# Nanobody design against a universal stress protein

Target, a universal stress protein from an Actinomycetes bacterium: MTTTLETGKRGTVSEIIVGIDGSKSSIEAASWAYAEAALRGSDLRLLCVFQSPAVWLGMGEALGSVSSATVSGEELTNYATETIESVLATITQKLNVNVIKDAQQGHPGDVLVNRSRDADLLVLGSKGHSDVGSILVGSVVMHCVHHASCPVVVIPHHKK

Starting nanobody: QVQLVESGGGLVQAGGSLRLSCAASGLILPPLLMGWFRQAPGKEREFVAAIPKSGRTFYADSVKGRFTISRDNSKNTQYLQMNSLKPEDTAVYYCAASLSVFGLRAEDFHYWGQGTQVTVSS

Modelled complex:
């Protein structure tokens, strides 16, 4: 093909976004995305989306009580940032990649779809913390595949 | 190879106390979240307590006020102080560790110990 087509970028810095929740699946996705960013010469955004305190309260009560009445938005942001750092520490490759650590509050699918408008690629693990273990593809992935504004790469969980 | 090793289990009379310990090895960074689950015969494994690296604690309702979780990040070790023990606390207690604080279900934890038996007699 002699014609170069725009990939849907709107003039922003080339960027790959990987969704991070610290699940085993997201760790594998982050490793893949890091190598891909190096190959493309793109920035890599490690984006951890955390639910509001009210949503976390409901999950804690269902699991036998977590006192989320004492968990502030600042505390959740700190936990999200620590999760990003923990995931990044698992990546053993030493490549020249500009990494952006990004913690956002909101519904993971909605935030990821919104950010995909300014990304070249959205990378996700096949399922996250909230997904039932028997499901091969999680609810956030399904939402992003249907609604994202850039290509979506789904990294399957390690198969035995 | 990451390993979690529990200690401190045993037999105790109702109203008594035990202190469980769990040391983690083989990790480059301290686990972001450490915790305890328990499983009684014929029951599903249930959450007991968790403590992130930051030190804020989470407890199941059934143990609040009686159990205290703590951790020593320099030793990658967590502790569960169990006071006012009841026969209902009889179970195998499992140490667990995670690279995330956003999941408290058993399937959200990355690493597990082999378990230590706690038996509370009346």
């Amino acid at each position: 093909m002699t014609t170069t087509l725009e990939t849907g970028k709107r003039g922003t810095v080339s960027e790959i976004i990987v969704g991070i929740d610290g699940s085993k699946s997201s760790i594998e996705a982050a490793s893949w995305a890091y190598a891909e960013a190096a190959l493309r010469g793109s920035d890599l955004r490690l984006l951890c989306v955390f639910q509001s305190p009210a949503v976390w309260l409901g999950m804690g009560e269902a699991l036998g009580s977590v006192s989320s009445a004492t968990v502030s938005g600042e505390e959740l942001t700190n936990y999200a940032t620590e999760t990003i750092e923990s995931v990044l520490a698992t990546i053993t490759q030493k490549l020249n990649v500009n990494v952006i650590k990004d913690a956002q509050q909101g519904h993971p699918g909605d935030v990821l779809v919104n950010r995909s408008r300014d990304a070249d690629l959205l990378v996700l693990g096949s399922k996250g913390h909230s997904d039932v273990g028997s499901i091969l593809v999680g609810s956030v992935v399904m939402h992003c595949v249907h609604h994202a504004s850039c290509p979506v790469v789904v990294i399957p969980h390690h198969k035995k | 190879q990451v390993q979690l090793v529990e200690s401190g289990g045993g037999l105790v009379q109702a109203g008594g106390s035990l202190r469980l310990s769990c040391a983690a090895s083989g990790l480059i960074l301290p686990p972001l979240l450490m915790g305890w689950f328990r499983q009684a015969p014929g029951k599903e494994r249930e959450f007991v307590a968790a403590i992130p690296k930051s030190g804020r604690t989470f407890y199941a309702d059934s143990v609040k006020g009686r159990f205290t979780i703590s951790r020593d990040n320099s030793k990658n070790t967590q502790y569960l102080q169990m006071n006012s023990l009841k026969p209902e606390d009889t179970a195998v207690y499992y140490c667990a560790a995670s690279l995330s604080v956003f999941g408290l279900r058993a399937e959200d934890f990355h690493y597990w110990g082999q378990g230590t038996q706690v038996t509370v007699s009346s």

The target site combined helical residues, including W56, Y79 and T83, with loops around G22, S65–V71 and H129. Numbering is sequential along each chain, not by an antibody scheme.

All structures and effects on binding were computed, not measured. Each step changed the parent sequence, meaning the best design so far. The starting nanobody could not be placed reliably on the target.

## 1. F58L/V101W

Binder F58 in CDR2 became leucine and V101 in CDR3 became tryptophan; neither had assignable contacts. The variant was predicted to associate less readily than the parent. Its placement also remained uncertain, so contacts offered no explanation.

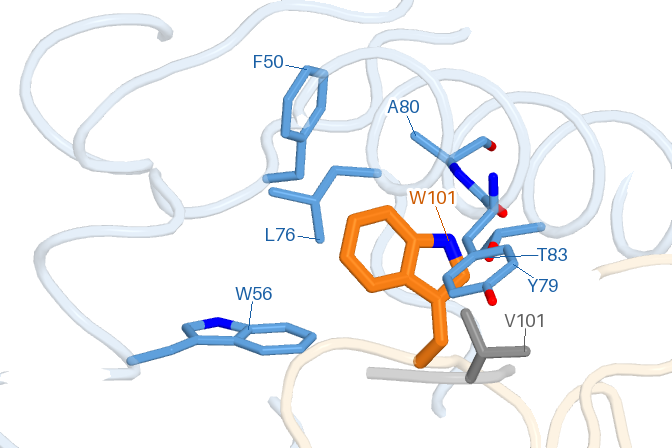
V101W near target W56, Y79 and T83, with the old side chain gray, the new one orange and target residues blue. The close-ups each come from a single predicted structure, whose polar contacts are dashed; a bond that most other predictions lack is treated as absent in the text.

## 2. S100R/D108L

These CDR3 changes added a positive charge and removed a negative one, at positions with no established partners. The predicted outcome was a loss. Again no dependable binding mode emerged to suggest why.

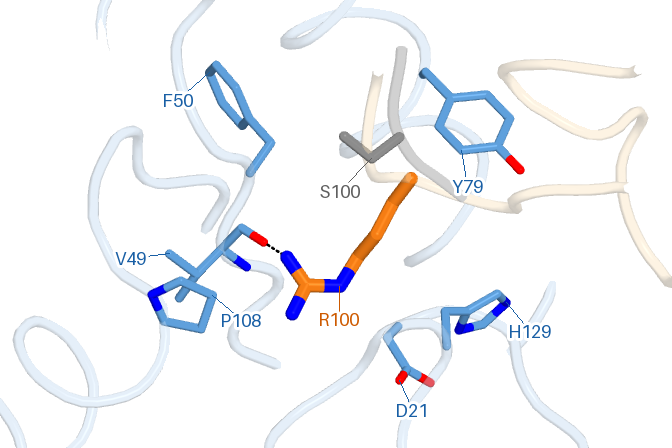
S100R near target D21, Y79 and H129, with the old binder laid onto the new pose.

## 3. V101P/F102M

Binder V101 and F102, still without defined contacts, became proline and methionine. The variant was predicted to bind far more strongly and became the parent.

Binder P101 lay against target Y79 and made a backbone hydrogen bond to W56, while binder M102 met target C48, F50 and H129. Proline may have fixed the loop's shape while flexible methionine adapted to the surface, but their contributions were not separated.

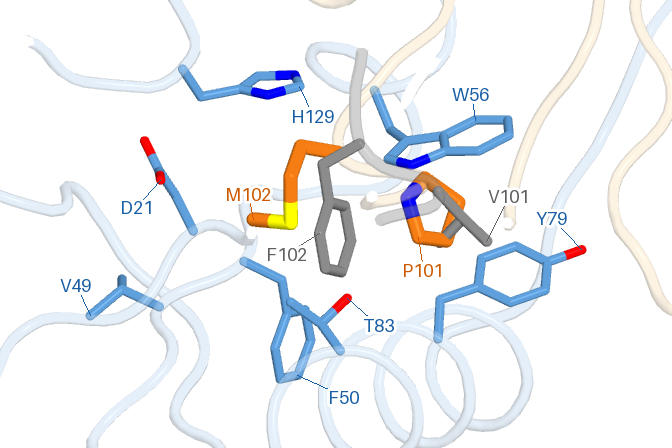
V101P/F102M among target F50, W56, Y79 and H129.

## 4. P52F

Binder P52 in CDR2 rested on target Y79. With phenylalanine there, the nanobody was expected to bind worse.

The new ring touched both target W56 and Y79, but binder framework residue D61 lost hydrogen bonds to the backbone of target S67 and S68. The extra bulk may have unseated this polar contact.

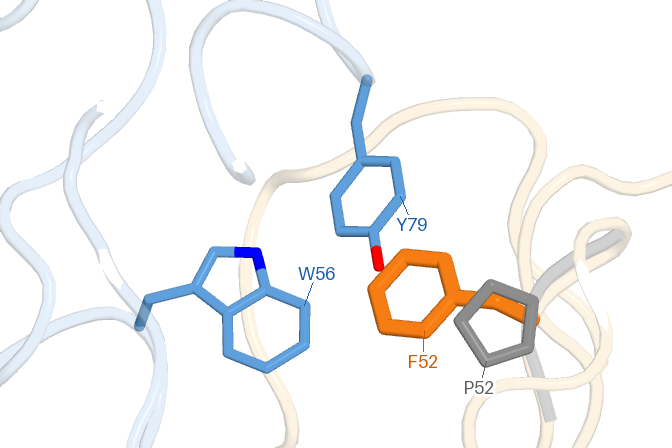
P52F beside target W56 and Y79.

## 5. R105G

Binder R105 in CDR3 touched target G58 and formed a salt bridge with target E61. Introducing glycine brought a decline in predicted binding.

Glycine found no lasting partner, and the nanobody bound in a different orientation. Lost side-chain contacts or a looser loop could have been responsible.

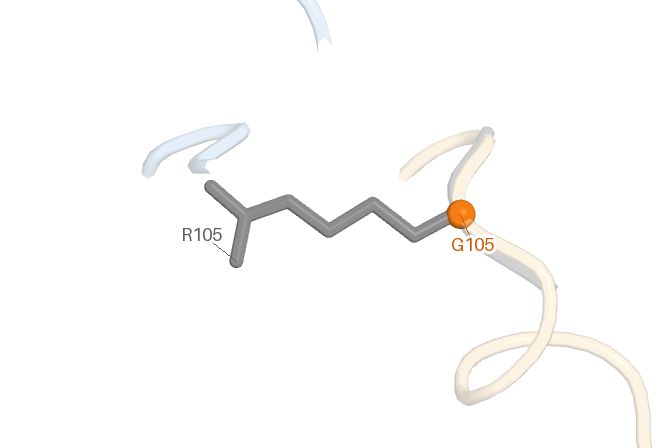
R105G, with the old binder laid onto the new pose and no target residue close enough to draw.

## 6. R56K/F58L

In CDR2, binder R56 hydrogen-bonded to the target T70 backbone and paired with E75, while binder F58 covered target W56, L57 and V71. Modelled binding of the double variant was far weaker than the parent's.

The complex lost its defined arrangement. Lysine preserved the charge, making loss of the aromatic ring the likelier cause, though this was not isolated.

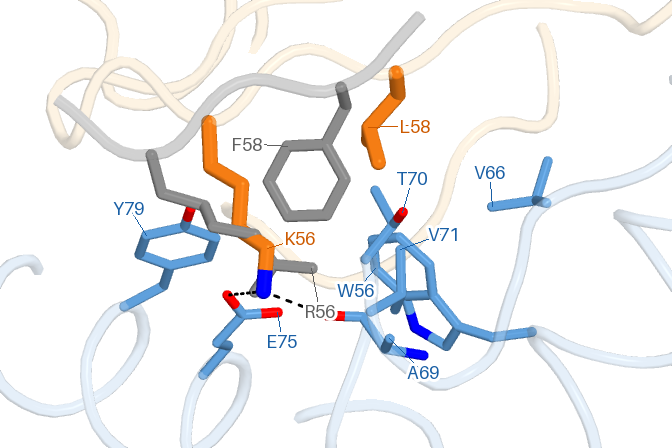
R56K/F58L near target W56, T70, V71 and E75.

## 7. S100L

Binder S100 sat against target T83 and hydrogen-bonded to H129 and the D21 backbone. The leucine variant was predicted to associate far less readily.

It could no longer be positioned reliably. Leucine has no hydroxyl and was probably too large for this polar niche.

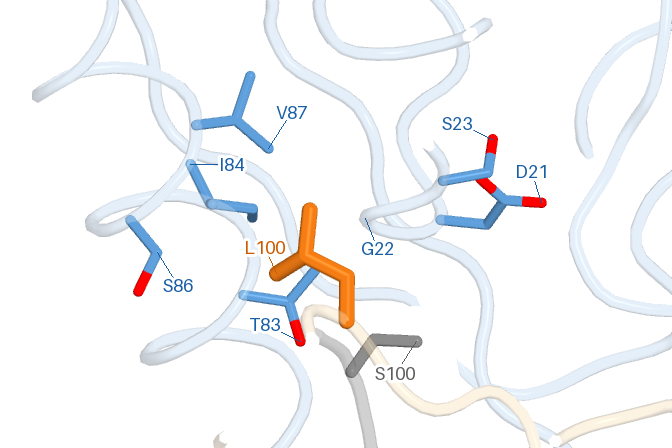
S100L near target D21, G22 and T83, with the variant laid onto the earlier design's pose.

## 8. R56K/L99P

Binder R56 engaged target T70 and E75, while binder L99 only grazed target G22, I27 and T83. The predicted outcome was a gain, and both changes were carried forward.

Lysine retained the hydrogen bond and salt bridge, and proline settled against target G22. In CDR1, binder I28 reached target K24, and binder L29 reached target G22 and I27, although binder H110 lost its hydrogen bond to target H129. Proline may have stiffened CDR3 and made room for CDR1, but neither change was tested alone.

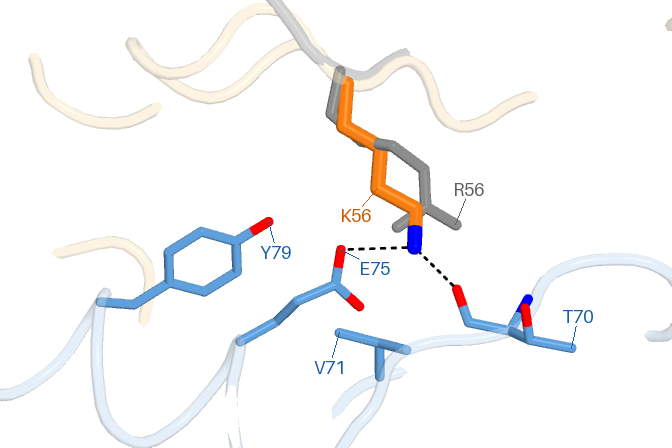
R56K beside target T70, V71 and E75.

## 9. S100G

Binder S100 now hydrogen-bonded to target T83 and the D21 backbone. The glycine variant was predicted to bind less strongly.

Glycine merely brushed those residues, and binder M102 lost a backbone hydrogen bond to target W56. Together with the leucine result, this suggested a need for a small polar side chain.

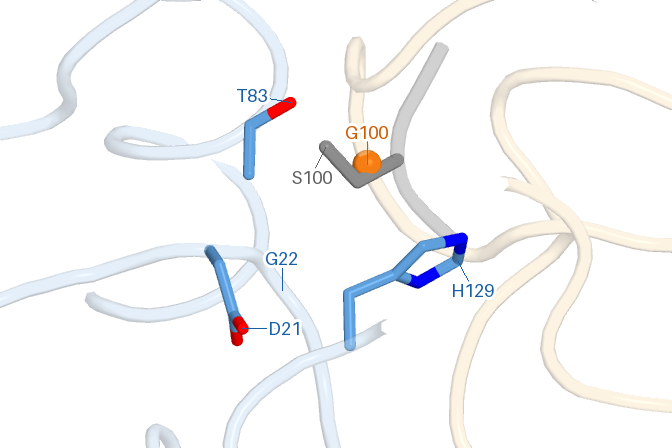
S100G near target D21, G22 and T83.

## 10. H110Q

Binder H110, late in CDR3, contacted target S23, H129 and V132. With glutamine there, the nanobody was expected to bind better, and this became the parent.

Glutamine kept only the V132 contact. Binder M102 also lost its backbone bond to target W56, and binder R105 its packing against target E61. The contacts did not explain the improvement.

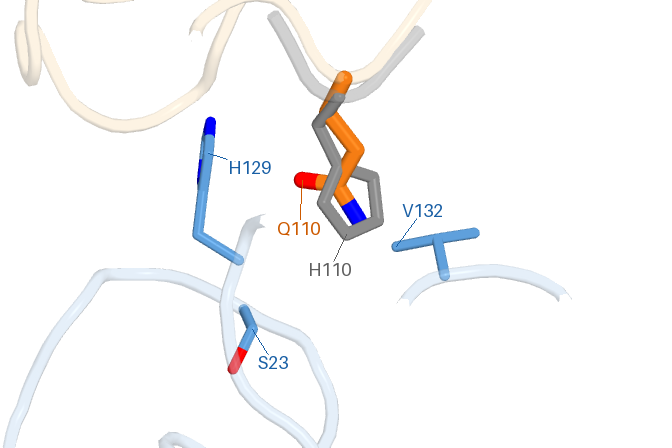
H110Q near target S23, H129 and V132.

## 11. P52F/A106P

Binder P52 lay on target Y79, whereas binder A106 had no consistent partner. Introducing phenylalanine and proline, respectively, lowered predicted binding.

Binder P106 made no stable contact either. Binder F52 added target W56, but binder D61 lost its hold on target V66 and S68. The resemblance to step 4 pointed toward P52F.

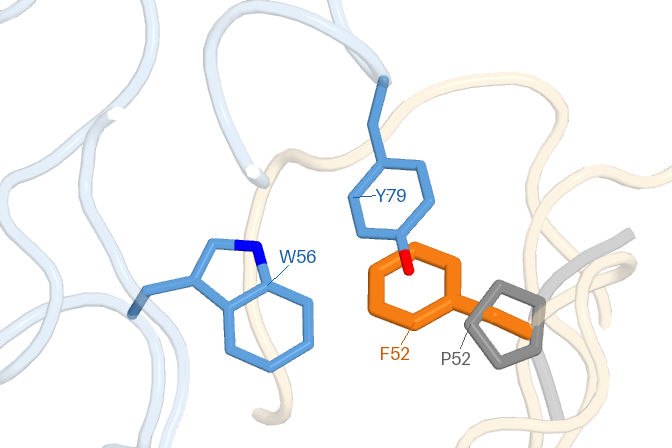
P52F beside target W56 and Y79.

## 12. S100G

In this parent, binder S100 touched and hydrogen-bonded to target T83. Modelled binding with glycine was again weaker.

Only glancing contact with target D21 and T83 remained, and binder D61 lost its bond to the target S68 backbone. New CDR1 contacts with target I27, Y79 and T90 apparently did not compensate for the missing hydroxyl.

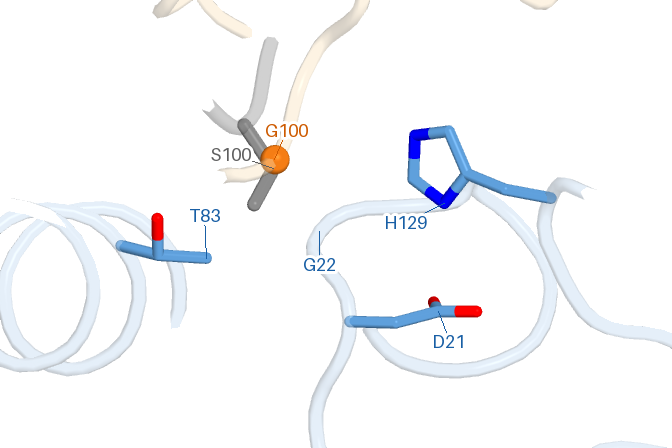
S100G near target D21, T83 and H129.

## 13. G103I

Binder G103 in CDR3 lightly touched target W56. The isoleucine variant was predicted to associate far less readily.

No reliable complex was obtained. A branched side chain may have crowded the tryptophan or prevented a backbone turn that glycine allowed.

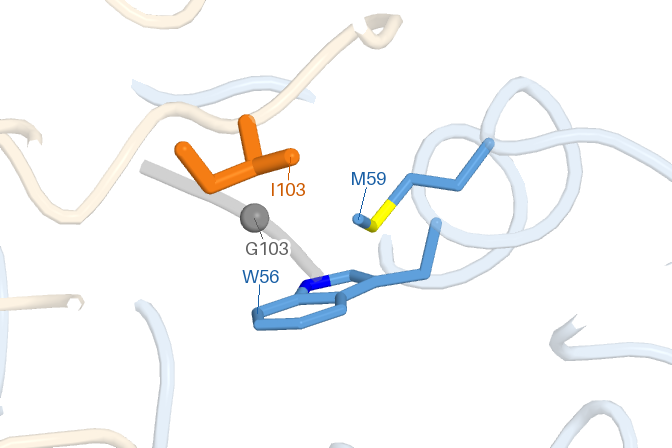
G103I near target W56 and M59.

## 14. P52F/R105G

Binder P52 contacted target Y79, and binder R105 contacted target G58. The predicted outcome of replacing both was a large loss.

Binder F52 spread over target W56, V71 and Y79, while binder G105 skimmed target L63. The nanobody shifted, separating binder F58 from target L57 and binder D61 from target V66. Each change had been unfavorable alone, and their costs probably accumulated.

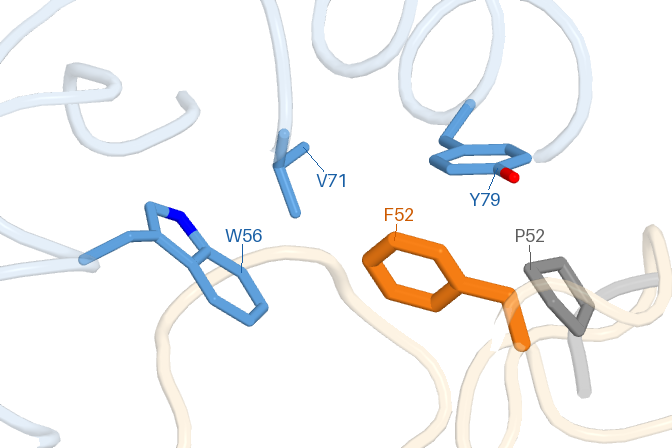
P52F among target W56, V71 and Y79.

## 15. P52F/S100G

These changes removed the binder proline facing target Y79 and the serine bonded to target T83. The variant was predicted to bind far less strongly.

Phenylalanine reached target W56, and binder K53 gained a salt bridge with target E82. However, the T83 hydrogen bond disappeared, as did that between binder D61 and the target S68 backbone. Weakening two polar anchors likely outweighed the additions.

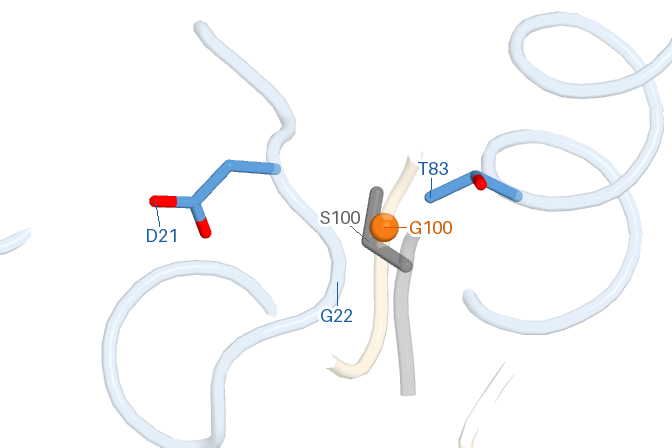
S100G near target D21, G22 and T83.

## 16. L29I/P52F

Binder L29 nestled against target G22, I27 and V87, and binder P52 against target Y79. With both replaced, the nanobody was expected to bind worse.

Isoleucine exchanged target V87 for the more polar S86. Phenylalanine again added target W56 while binder D61 lost its bonds to target S68. P52F could have accounted for the decline, leaving the effect of L29I uncertain.

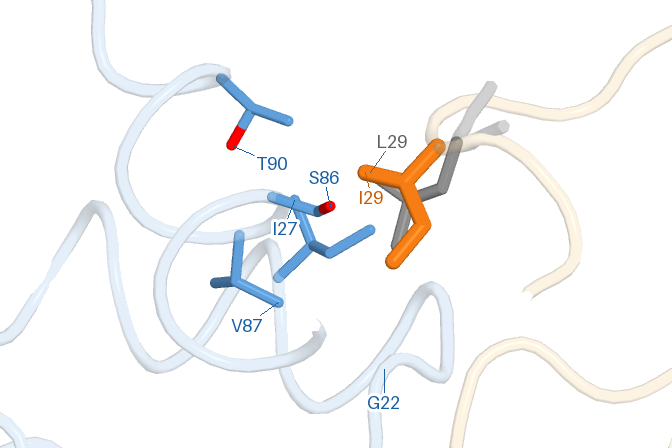
L29I among target G22, I27, S86 and V87.

## 17. F58I/R105G

Binder F58 covered target W56, L57 and V71, while binder R105 touched target G58. Introducing isoleucine and glycine brought a large decline in predicted binding.

Isoleucine reached only target A69, glycine had no persistent contact, and the nanobody moved. As in step 6, the hydrophobic patch seemed to need the ring, although R105G probably contributed.

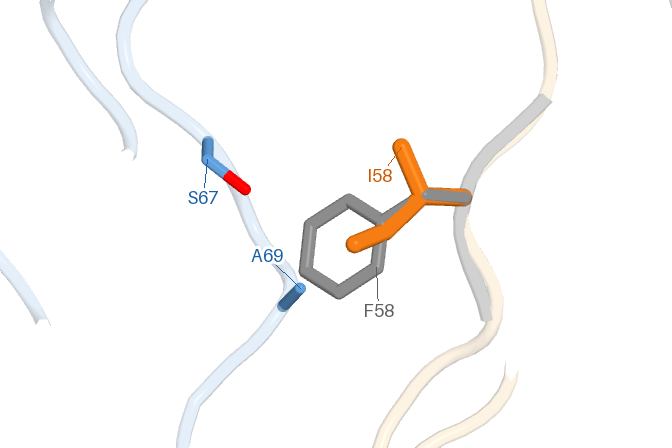
F58I near target S67 and A69, with the old binder laid onto the new pose.

## 18. P52F

Binder P52, against target Y79, was replaced alone in the current parent. Modelled binding was weaker.

Phenylalanine added target W56, and binder L32 and L33 gained contacts with target Y79 and W56, respectively. Yet binder D61 lost packing on target S67 and hydrogen bonds to S68. More aromatic contact apparently came at the expense of the framework's fit.

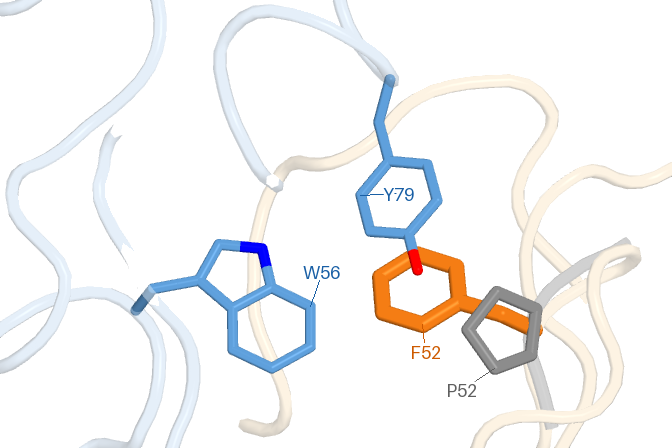
P52F beside target W56 and Y79.

## The final design and what the target wants

The best design came from step 10 and carried R56K/L99P/V101P/F102M/H110Q. It had a well-defined modelled interface and far better predicted binding than the start.

Final sequence: QVQLVESGGGLVQAGGSLRLSCAASGLILPPLLMGWFRQAPGKEREFVAAIPKSGKTFYADSVKGRFTISRDNSKNTQYLQMNSLKPEDTAVYYCAASPSPMGLRAEDFQYWGQGTQVTVSS

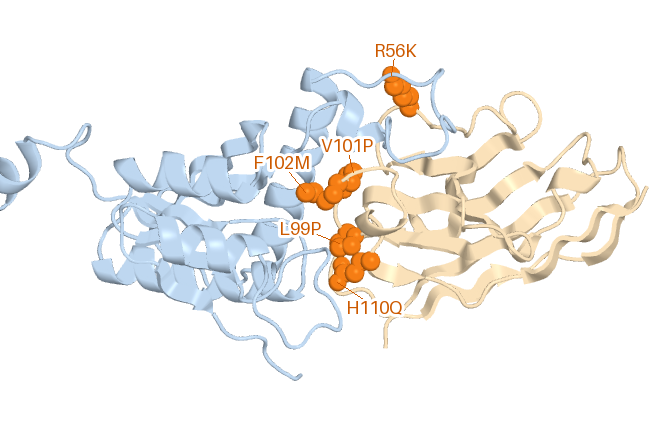
The final complex, with the target pale blue, the binder pale orange and side chains differing from the start as orange spheres.

The predictions favored a closely fitted CDR3. Binder S100 supplied a small hydroxyl side chain for target T83, P101 met target Y79, and M102 met target H129. Binder P101 and L104 made backbone hydrogen bonds to target W56, with G103 between them. Proline at binder 99, arginine at 105 and glutamine at 110 completed the preferred loop.

In CDR2, they favored compact P52 against target Y79, a positive charge at binder 56 for target E75, and aromatic F58 over target W56, L57 and V71. On the flanks, binder L29 provided hydrophobic contact with target I27 and V87, while binder D61 hydrogen-bonded along target S65–S68.

The predictions argued against bulk at binder 52, 100 and 103, glycine at 100 or 105, and probably aliphatic replacements for F58. Extra packing was a poor trade when established hydrogen bonds were lost.